# Exploring antibody replacements against a MoaD/ThiS family protein

The target is a MoaD/ThiS family protein from unclassified Euryarchaeota.

Target sequence: MLQADGSRDVQETRGMGDASGGSIEVYVPYPLRGLTNGIGTVEIRAADLGQAIAELNRRFPGLAYRILDDQGRLRRFVNAFVNDEPVSHLSPNDVPLRTGDVVTILPSVAGG

Starting antibody Fv, with heavy (HC) and light (LC) chains each numbered sequentially: VH: EVKLQESGGGLVQPGGSLKLSCATSGFPFRIHNMYWVRQTPEKRLEWVAYIEPDEGYMYYPDTVKGRFTISRDNAKNTLYLQMSRLKSEDTAMYYCARNHKISSMDYWGQGTTVTVSS VL: DIVLTQSPSSLSASLGDTITITCHASQNINNKLSWYQQKPGNIPKLLIYKASYLQTGVPSRFSGSGSGTGFTLTISSLQPEDIATYYCQQYYSSSITFGGGTKLEIK

Predicted structure:
């Protein structure tokens, strides 16, 4: 079932014990929605941005390759924000996330 | 501090056109969904357009689709609503708003009044 | 479009009362519902998002509940400043809709 705002509000269920990190929402930019079947907002649990992108890729295979380079850094043409703070200059694993945070992934203005 | 300020309202004849602006400051405009919502004289709230971050998808209800065009200028932190073929039913206070988190609207402007009357 | 039906359309209550306002969605919207307060002469103010989360700065006497198609806004210990019209809004659909409003008066 596809939500009309392009989001799927799915609680992750794991067979493991305590999952680290909080419940966060990720805005997926329009060019990537072919991989999410049109979903624009994904609710996931993650403790940092690296985990968030890994979880996105687990649910929607291929997303990590569009967002990260082969060294696990954000691609030059991708901007990321946690709430209103730009975080593109940081390693994803160094960006902590808390319950209620919103991660916004957007294409950057290329070449700047 | 987050600020939104609408302008461009006024009196217009049926069939006419009007372009509304919403100047914003105090937040990273390009990463927010932006909305136009109107309040009729009967006090009903009606969404009339929204635009996703970074000039993504634009959405309209059937009542204005084809007549209204939302747009944004991220370099100027400004949202626009081009209204055409205006009808008396379009008479309302027009607000701009930004999203809260993903989808609710936490900051609203003070509004600009559009009156469509012969 | 997803129709939101608010009940009641108006109500009058005494200071200190607890009141409830309902919002019914014509289809399942999960928890994608917000509540707004609009005091006379003012712009709308977000109170509740995701059905039950209280917006920063909103007094704890406001609460929201529900999921799916049925939602409730509860105001406890009613105060004079609670005179307002209350609107629900769904954001499950890209075609955003509001309820018709509930006008609250205090006797």
């Amino acid at each position: 079932m596809l939500q009309a705002d392009g989001s799927r509000d799915v609680q992750e269920t794991r067979g493991m014990g305590d999952a680290s990190g909080g419940s966060i929402e990720v805005y997926v930019p329009y060019p990537l929605r072919g991989l999410t079947n049109g979903i624009g907002t994904v609710e996931i649990r993650a403790a940092d941005l690296g985990q968030a992108i890994a979880e996105l890729n687990r649910r929607f295979p291929g997303l990590a390759y569009r967002i990260l380079d082969d060294q696990g850094r954000l691609r030059r043409f991708v901007n990321a924000f946690v709430n209103d703070e730009p975080v593109s200059h940081l390693s994803p694993n160094d960006v902590p996330l808390r319950t209620g945070d919103v991660v916004t992934i957007l294409p950057s203005v290329a070449g700047g | 501090e987050v600020k939104l300020q609408e302008s461009g309202g006024g009196l217009v004849q049926p069939g006419g056109s009007l372009k509304l602006s919403c100047a914003t400051s105090g937040f990273p405009f390009r990463i927010h969904n932006m909305y136009w919502v109107r309040q009729t004289p009967e006090k009903r709230l009606e969404w009339v357009a929204y635009i996703e971050p970074d000039e993504g998808y634009m959405y309209y209800p059937d009542t204005v689709k084809g007549r209204f065009t939302i747009s944004r200028d991220n370099a100027k932190n400004t949202l626009y609503l081009q209204m055409s073929r205006l009808k008396s039913e379009d008479t309302a206070m027009y607000y701009c708003a930004r999203n809260h988190k993903i989808s609710s609207m936490d900051y609203w402007g003070q509004g600009t009044t559009v009156t469509v009357s012969s | 479009d997803i129709v939101l039906t608010q009940s009641p359309s108006s109500l009058s209550a005494s200071l200190g009362d607890t009141i409830t306002i309902t919002c019914h969605a014509s289809q399942n919207i999960n928890n994608k519902l917000s509540w707004y307060q609009q005091k006379p002469g003012n712009i709308p103010k977000l109170l509740i998002y995701k059905a039950s989360y209280l917006q920063t700065g909103v007094p704890s006497r406001f609460s929201g509940s529900g999921s799916g198609t049925g939602f409730t806004l509860t105001i406890s210990s009613l105060q004079p400043e609670d005179i307002a019209t209350y609107y629900c809004q769904q954001y499950y659909s890209s075609s955003i809709t509001f309820g018709g409003g509930t006008k609250l008066e205090i006797k």

All structures and outcomes here are computed predictions rather than measurements, so real binding may differ.

## HC I102L / LC Y92G

Q: HC I102 in CDR-H3 rests against target E25, T41 and V102, while LC Y92 in CDR-L3 makes no lasting contact. Which way does predicted binding move with these replacements?

A: Upward. This candidate becomes the template, the best design so far, on which candidates are built and against which they are judged. HC L102 keeps those contacts and adds target Y27. Leucine may fit these strands better, though the LC replacement could also contribute.

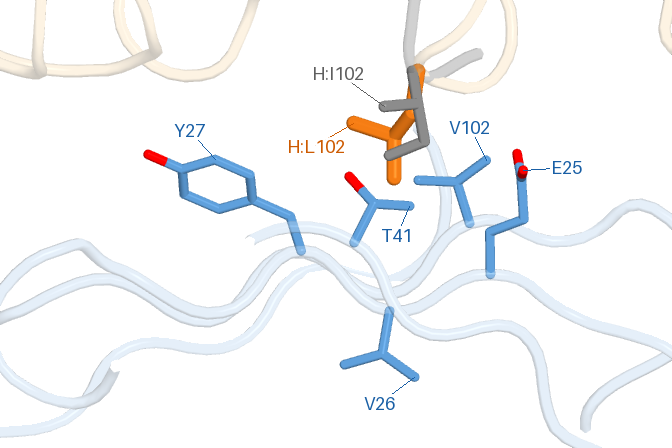
HC I102L, with the old side chain gray, the new one orange, and target E25, Y27, T41 and V102 blue. The close-ups each come from a single predicted structure, whose polar contacts are dashed; the text follows the consensus of the predictions, so the two can differ.

## HC P53H/Y57L

Q: In CDR-H2, HC P53 lies against target Y27 and L106, and HC Y57 against the target's helical Y30. True or false: candidate and template are predicted to bind about equally.

A: False; predicted binding is far worse. The antibody cannot be placed reliably, so its contacts are unknown. The larger, polar histidine may not fit the proline's space, but either replacement could be responsible.

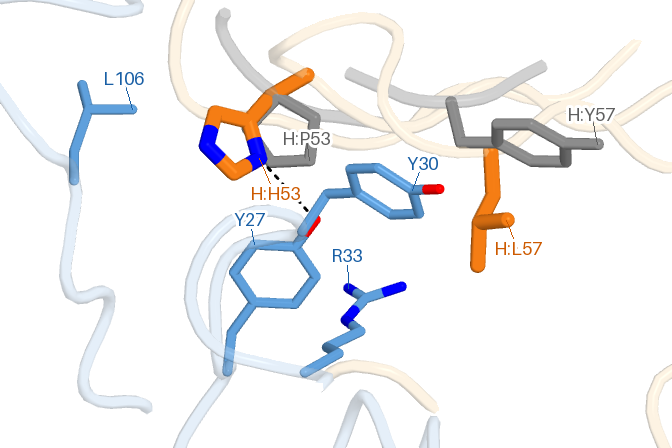
HC P53H/Y57L with target Y27, Y30, R33 and L106.

## HC F27W / LC Y53W

Q: HC F27 in CDR-H1 grazes target D84, and LC Y53 in CDR-L2 grazes target T99. Is binding expected to be weaker or stronger with tryptophans?

A: Neither, so the template stays. In a shifted pose, LC W53 meets target T99 and G100, HC W27 has no stable partner, and HC D54 loses its packing on target L106. The gains and losses may cancel.

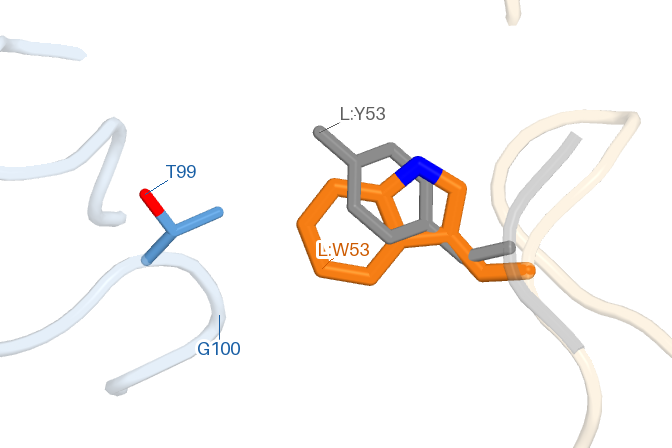
LC Y53W with target T99 and G100.

## HC H32R/P53V

Q: HC H32 in CDR-H1 hydrogen-bonds to target D84, and HC P53 contacts target Y27 and L106. In which direction, if any, does modelled binding change?

A: Downward. HC R32 forms a salt bridge with D84 and HC V53 keeps the proline's partners, but HC D54 no longer rests on L106. A new charge pair does not guarantee a better candidate.

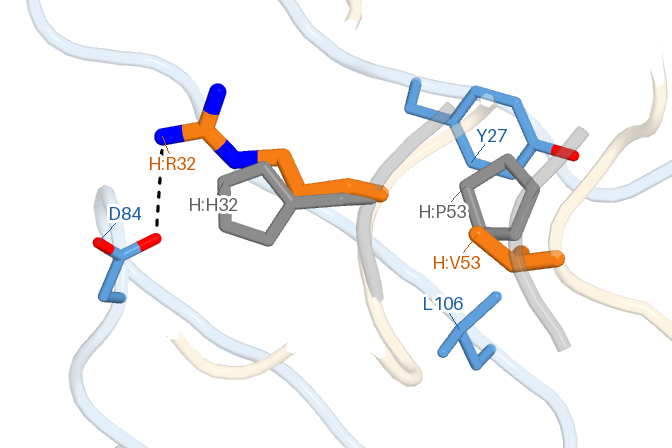
HC H32R/P53V with target Y27, D84 and L106.

## HC P53V

Q: Here only the proline against target Y27 and L106 is replaced. True or false: predicted binding stays about the same.

A: False; it worsens. The antibody shifts, and valine holds Y27 but loses L106. Proline's rigid ring probably shapes CDR-H2 for this surface, and its loss could also explain the previous candidate.

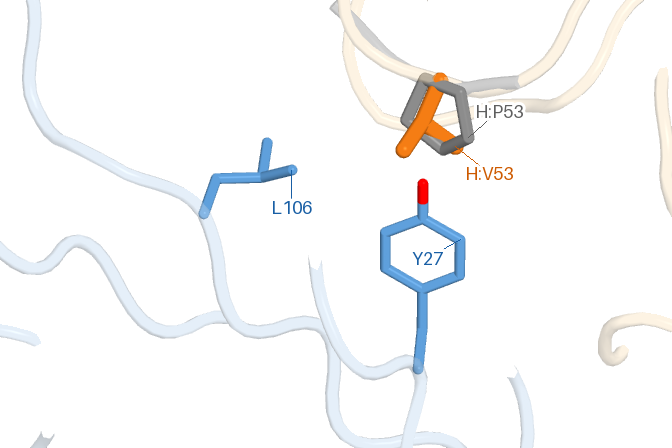
HC P53V with target Y27 and L106.

## HC E52T

Q: HC E52 in CDR-H2 leans on target Y27, hydrogen-bonds to it, and forms a salt bridge with target R33. Is predicted binding weaker or stronger with threonine?

A: Much weaker. Threonine still touches Y27 but loses both polar interactions, probably because it is short and uncharged. The shifted pose brings HC Y57 against R33 and lets HC Y50 and LC S93 hydrogen-bond to the backbone of target A4, apparently without making up the loss.

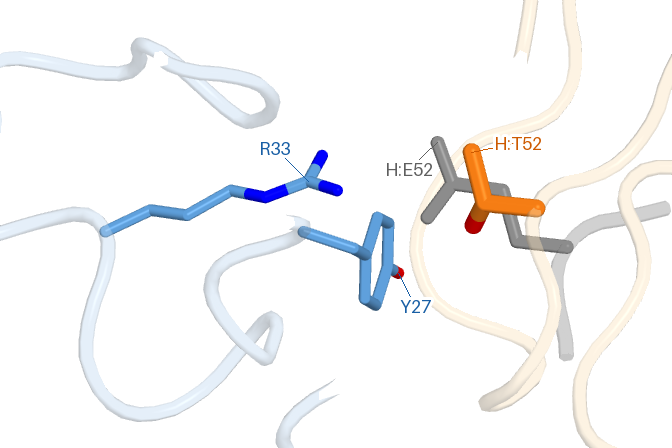
HC E52T with target Y27 and R33.

## HC E52R / LC Y53W

Q: HC E52 engages target Y27 and R33, while LC Y53 brushes target T99. Which way does expected binding go?

A: Sharply downward, with no dependable placement on the target. LC Y53W is tolerated in an earlier pairing, so the likelier cause is arginine bringing positive charge toward R33.

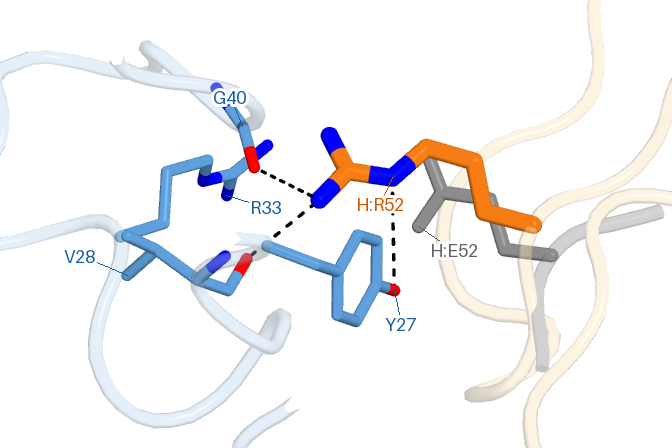
HC E52R with target Y27, V28, R33 and G40.

## HC N33F

Q: HC N33 in CDR-H1 has no persistent target contact. True or false: phenylalanine leaves modelled binding about equal.

A: False; modelled binding improves, and this candidate becomes the template. HC F33 settles against target Y27, suggesting that the larger, aromatic side chain reaches unused surface. As the pose adjusts, HC R30 gains a hydrogen bond to the backbone of target P107, and HC P53 loses target L106.

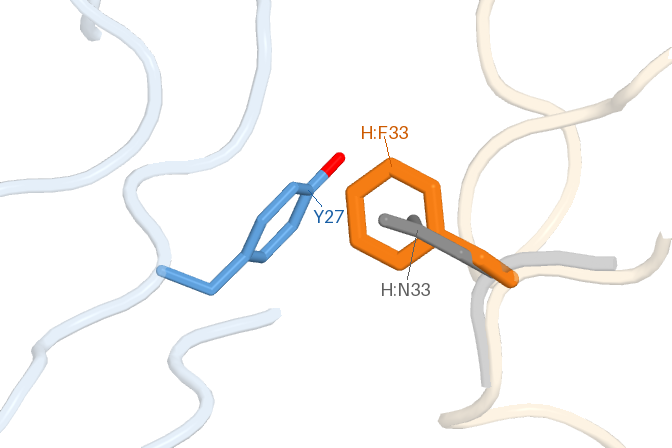
HC N33F with target Y27.

## LC K32Y

Q: In this template, LC K32 in CDR-L1 only skims target E43. Does tyrosine make predicted binding weaker or stronger?

A: Neither, and lysine stays. In a shifted pose, tyrosine hydrogen-bonds to E43 and the backbone of target D9, while the HC L102 backbone bonds to target R8. These added contacts do not explain the unchanged outcome.

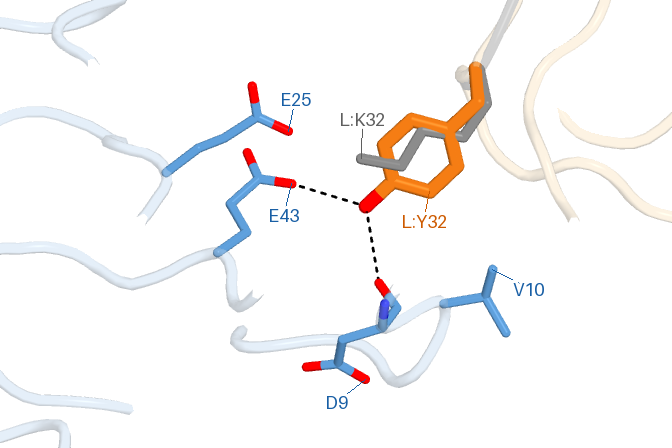
LC K32Y with target D9, E25 and E43, the old binder overlaid on the new pose.

## HC I31V / LC K50G

Q: HC I31 in CDR-H1 sits against target F81 and L106, and LC K50 in CDR-L2 forms a salt bridge with target E25. In which direction does predicted binding move?

A: Steeply downward. The pose changes, valine retains only F81, glycine loses the salt bridge, and HC R30 leaves target V109. Both reduced hydrophobic contact and the missing charge may matter.

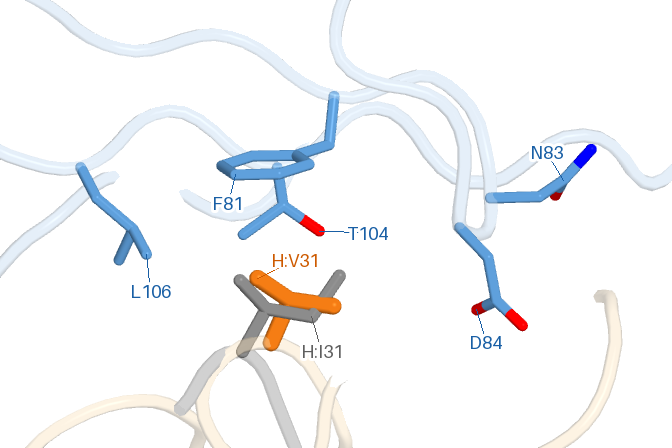
HC I31V with target F81, D84, T104 and L106.

## LC N31T/K50D

Q: LC N31 in CDR-L1 has no regular partner, while LC K50 pairs with target E25. True or false: this candidate is expected to match the template.

A: False; expected binding is far worse. The antibody moves, and neither new residue holds the target. Aspartate is probably repelled by E25. Both candidates lacking LC K50 fare badly, which suggests that it matters, although neither isolates it.

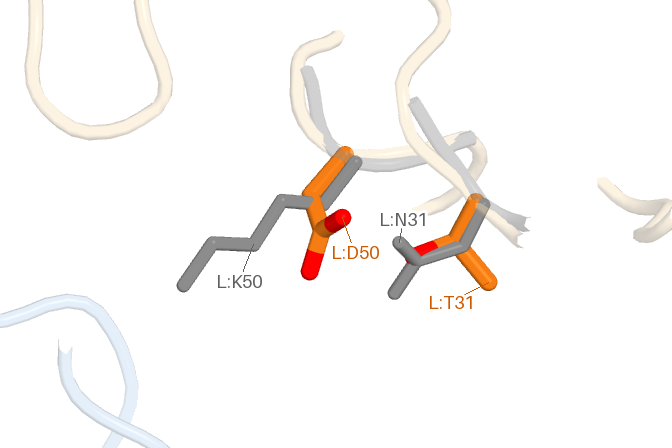
LC N31T/K50D, the old binder overlaid on the new pose, with no target residue near enough to draw.

## HC P28I/R30I

Q: In CDR-H1, HC P28 touches target D84, while HC R30 lies along target L106 and V109 and hydrogen-bonds to the P107 backbone. Is modelled binding weaker or stronger with isoleucines?

A: Neither, so the template stands. HC I28 meets target F81, and HC I30 just brushes L106. With the shift, HC I31 trades target L106 for D84 and T104, and HC R98 loses its salt bridge to D84. New packing may offset the lost polar bonds.

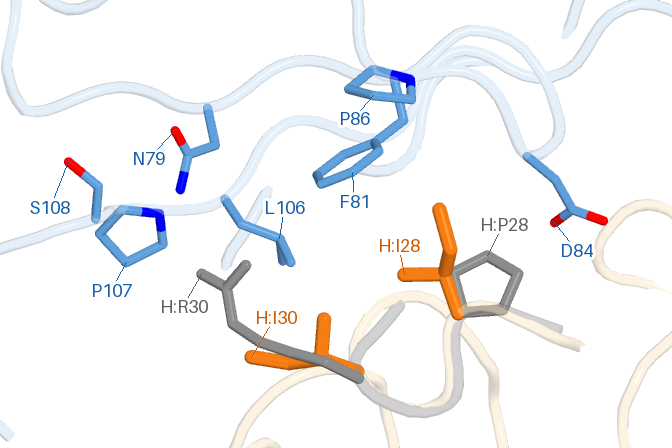
HC P28I/R30I with target F81, D84, L106 and P107.

## HC D54G/Y57V

Q: In CDR-H2, HC D54 grazes target L106 and P107, while HC Y57 rests on target Y30 and hydrogen-bonds to it. Which way does computed binding change?

A: Upward, and both replacements enter the template. Valine keeps the Y30 packing without the hydrogen bond, and glycine grazes L106. The adjusted pose brings HC P53 back onto L106 and HC I31 onto target D84. Removing a charge beside hydrophobic residues may help, but neither replacement is tested alone.

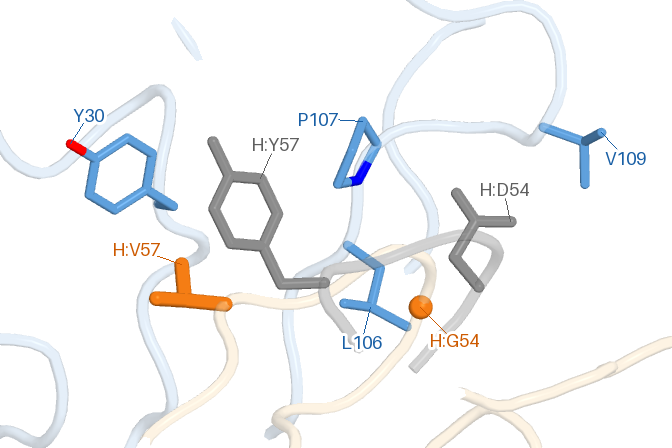
HC D54G/Y57V with target Y30, L106, P107 and V109.

## HC Y50W/Y59D

Q: In CDR-H2, HC Y50 lacks a steady partner and HC Y59 lightly touches target R33. True or false: predicted binding remains about equal.

A: False; it declines. Tryptophan reaches target A4, but aspartate forms no lasting pair with R33. The accompanying shift may be the problem, as HC R30 loses its bond to target P107 and HC I31 leaves target D84.

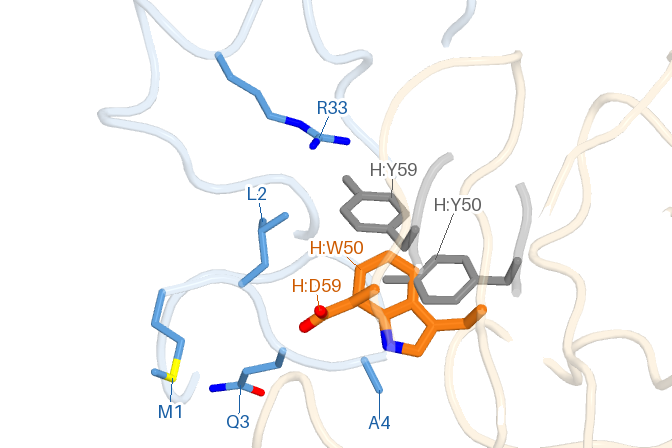
HC Y50W/Y59D with target M1 through A4 and R33.

## HC F33W/L102F

Q: HC F33 contacts target Y27, and HC L102 nestles among target E25, Y27, T41 and V102. Is binding predicted to be weaker or stronger with larger side chains?

A: Weaker. Tryptophan keeps Y27, but in the shifted pose HC F102 exchanges all of leucine's partners for target G100. Its ring may be too bulky for that site, though tryptophan could share the blame.

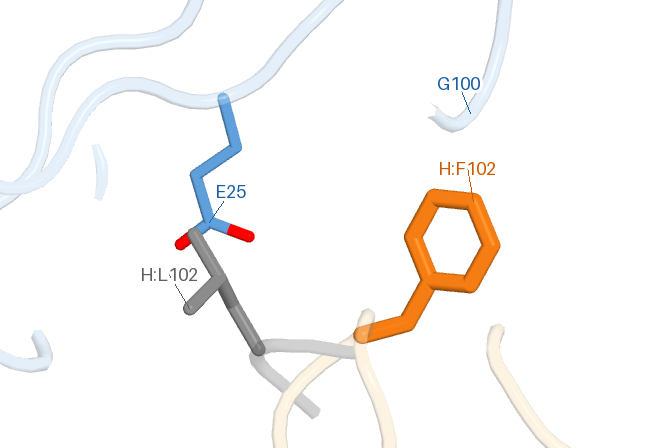
HC L102F with target E25 and G100, the old binder overlaid on the new pose.

## HC N33F/D54G/Y57V/I102L / LC Y92G

The best design overall carries these replacements. Its interface is modelled confidently, and its predicted binding is far better than the starting antibody's.

Final sequence: VH: EVKLQESGGGLVQPGGSLKLSCATSGFPFRIHFMYWVRQTPEKRLEWVAYIEPGEGVMYYPDTVKGRFTISRDNAKNTLYLQMSRLKSEDTAMYYCARNHKLSSMDYWGQGTTVTVSS VL: DIVLTQSPSSLSASLGDTITITCHASQNINNKLSWYQQKPGNIPKLLIYKASYLQTGVPSRFSGSGSGTGFTLTISSLQPEDIATYYCQQYGSSSITFGGGTKLEIK

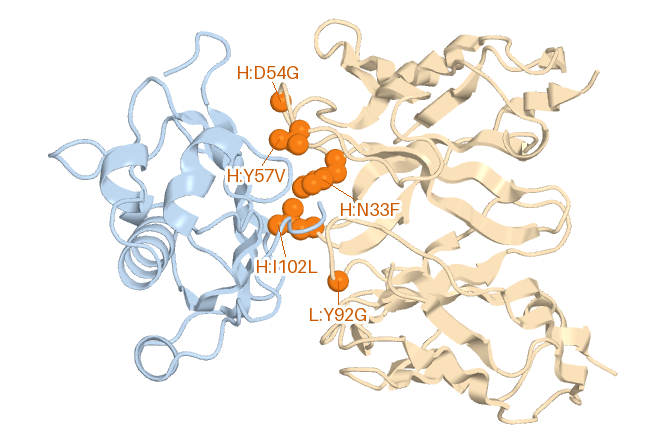
The final complex, with the target pale blue, the binder pale orange, and side chains that differ from the start as orange spheres.

The predictions favor surrounding target Y27 with phenylalanine at HC 33, proline at HC 53, leucine at HC 102 and, most clearly, glutamate at HC 52, which also pairs with target R33. Hydrophobic HC I31 covers target F81 and L106, while HC H32 and HC K101 hydrogen-bond to target D84 and the G100 backbone. Small, uncharged residues at HC 54 and 57 are favored as a pair. Lysine at LC 50 appears worth keeping near the target's acidic E25 and E43, although the final salt bridge there comes from LC K32.

The predictions disfavor removing or reversing the HC E52 charge and replacing HC P53. Paired replacements also caution against an acid at LC 50 or extra bulk at HC 102. Added contacts with the target's N-terminal stretch come with no predicted gain.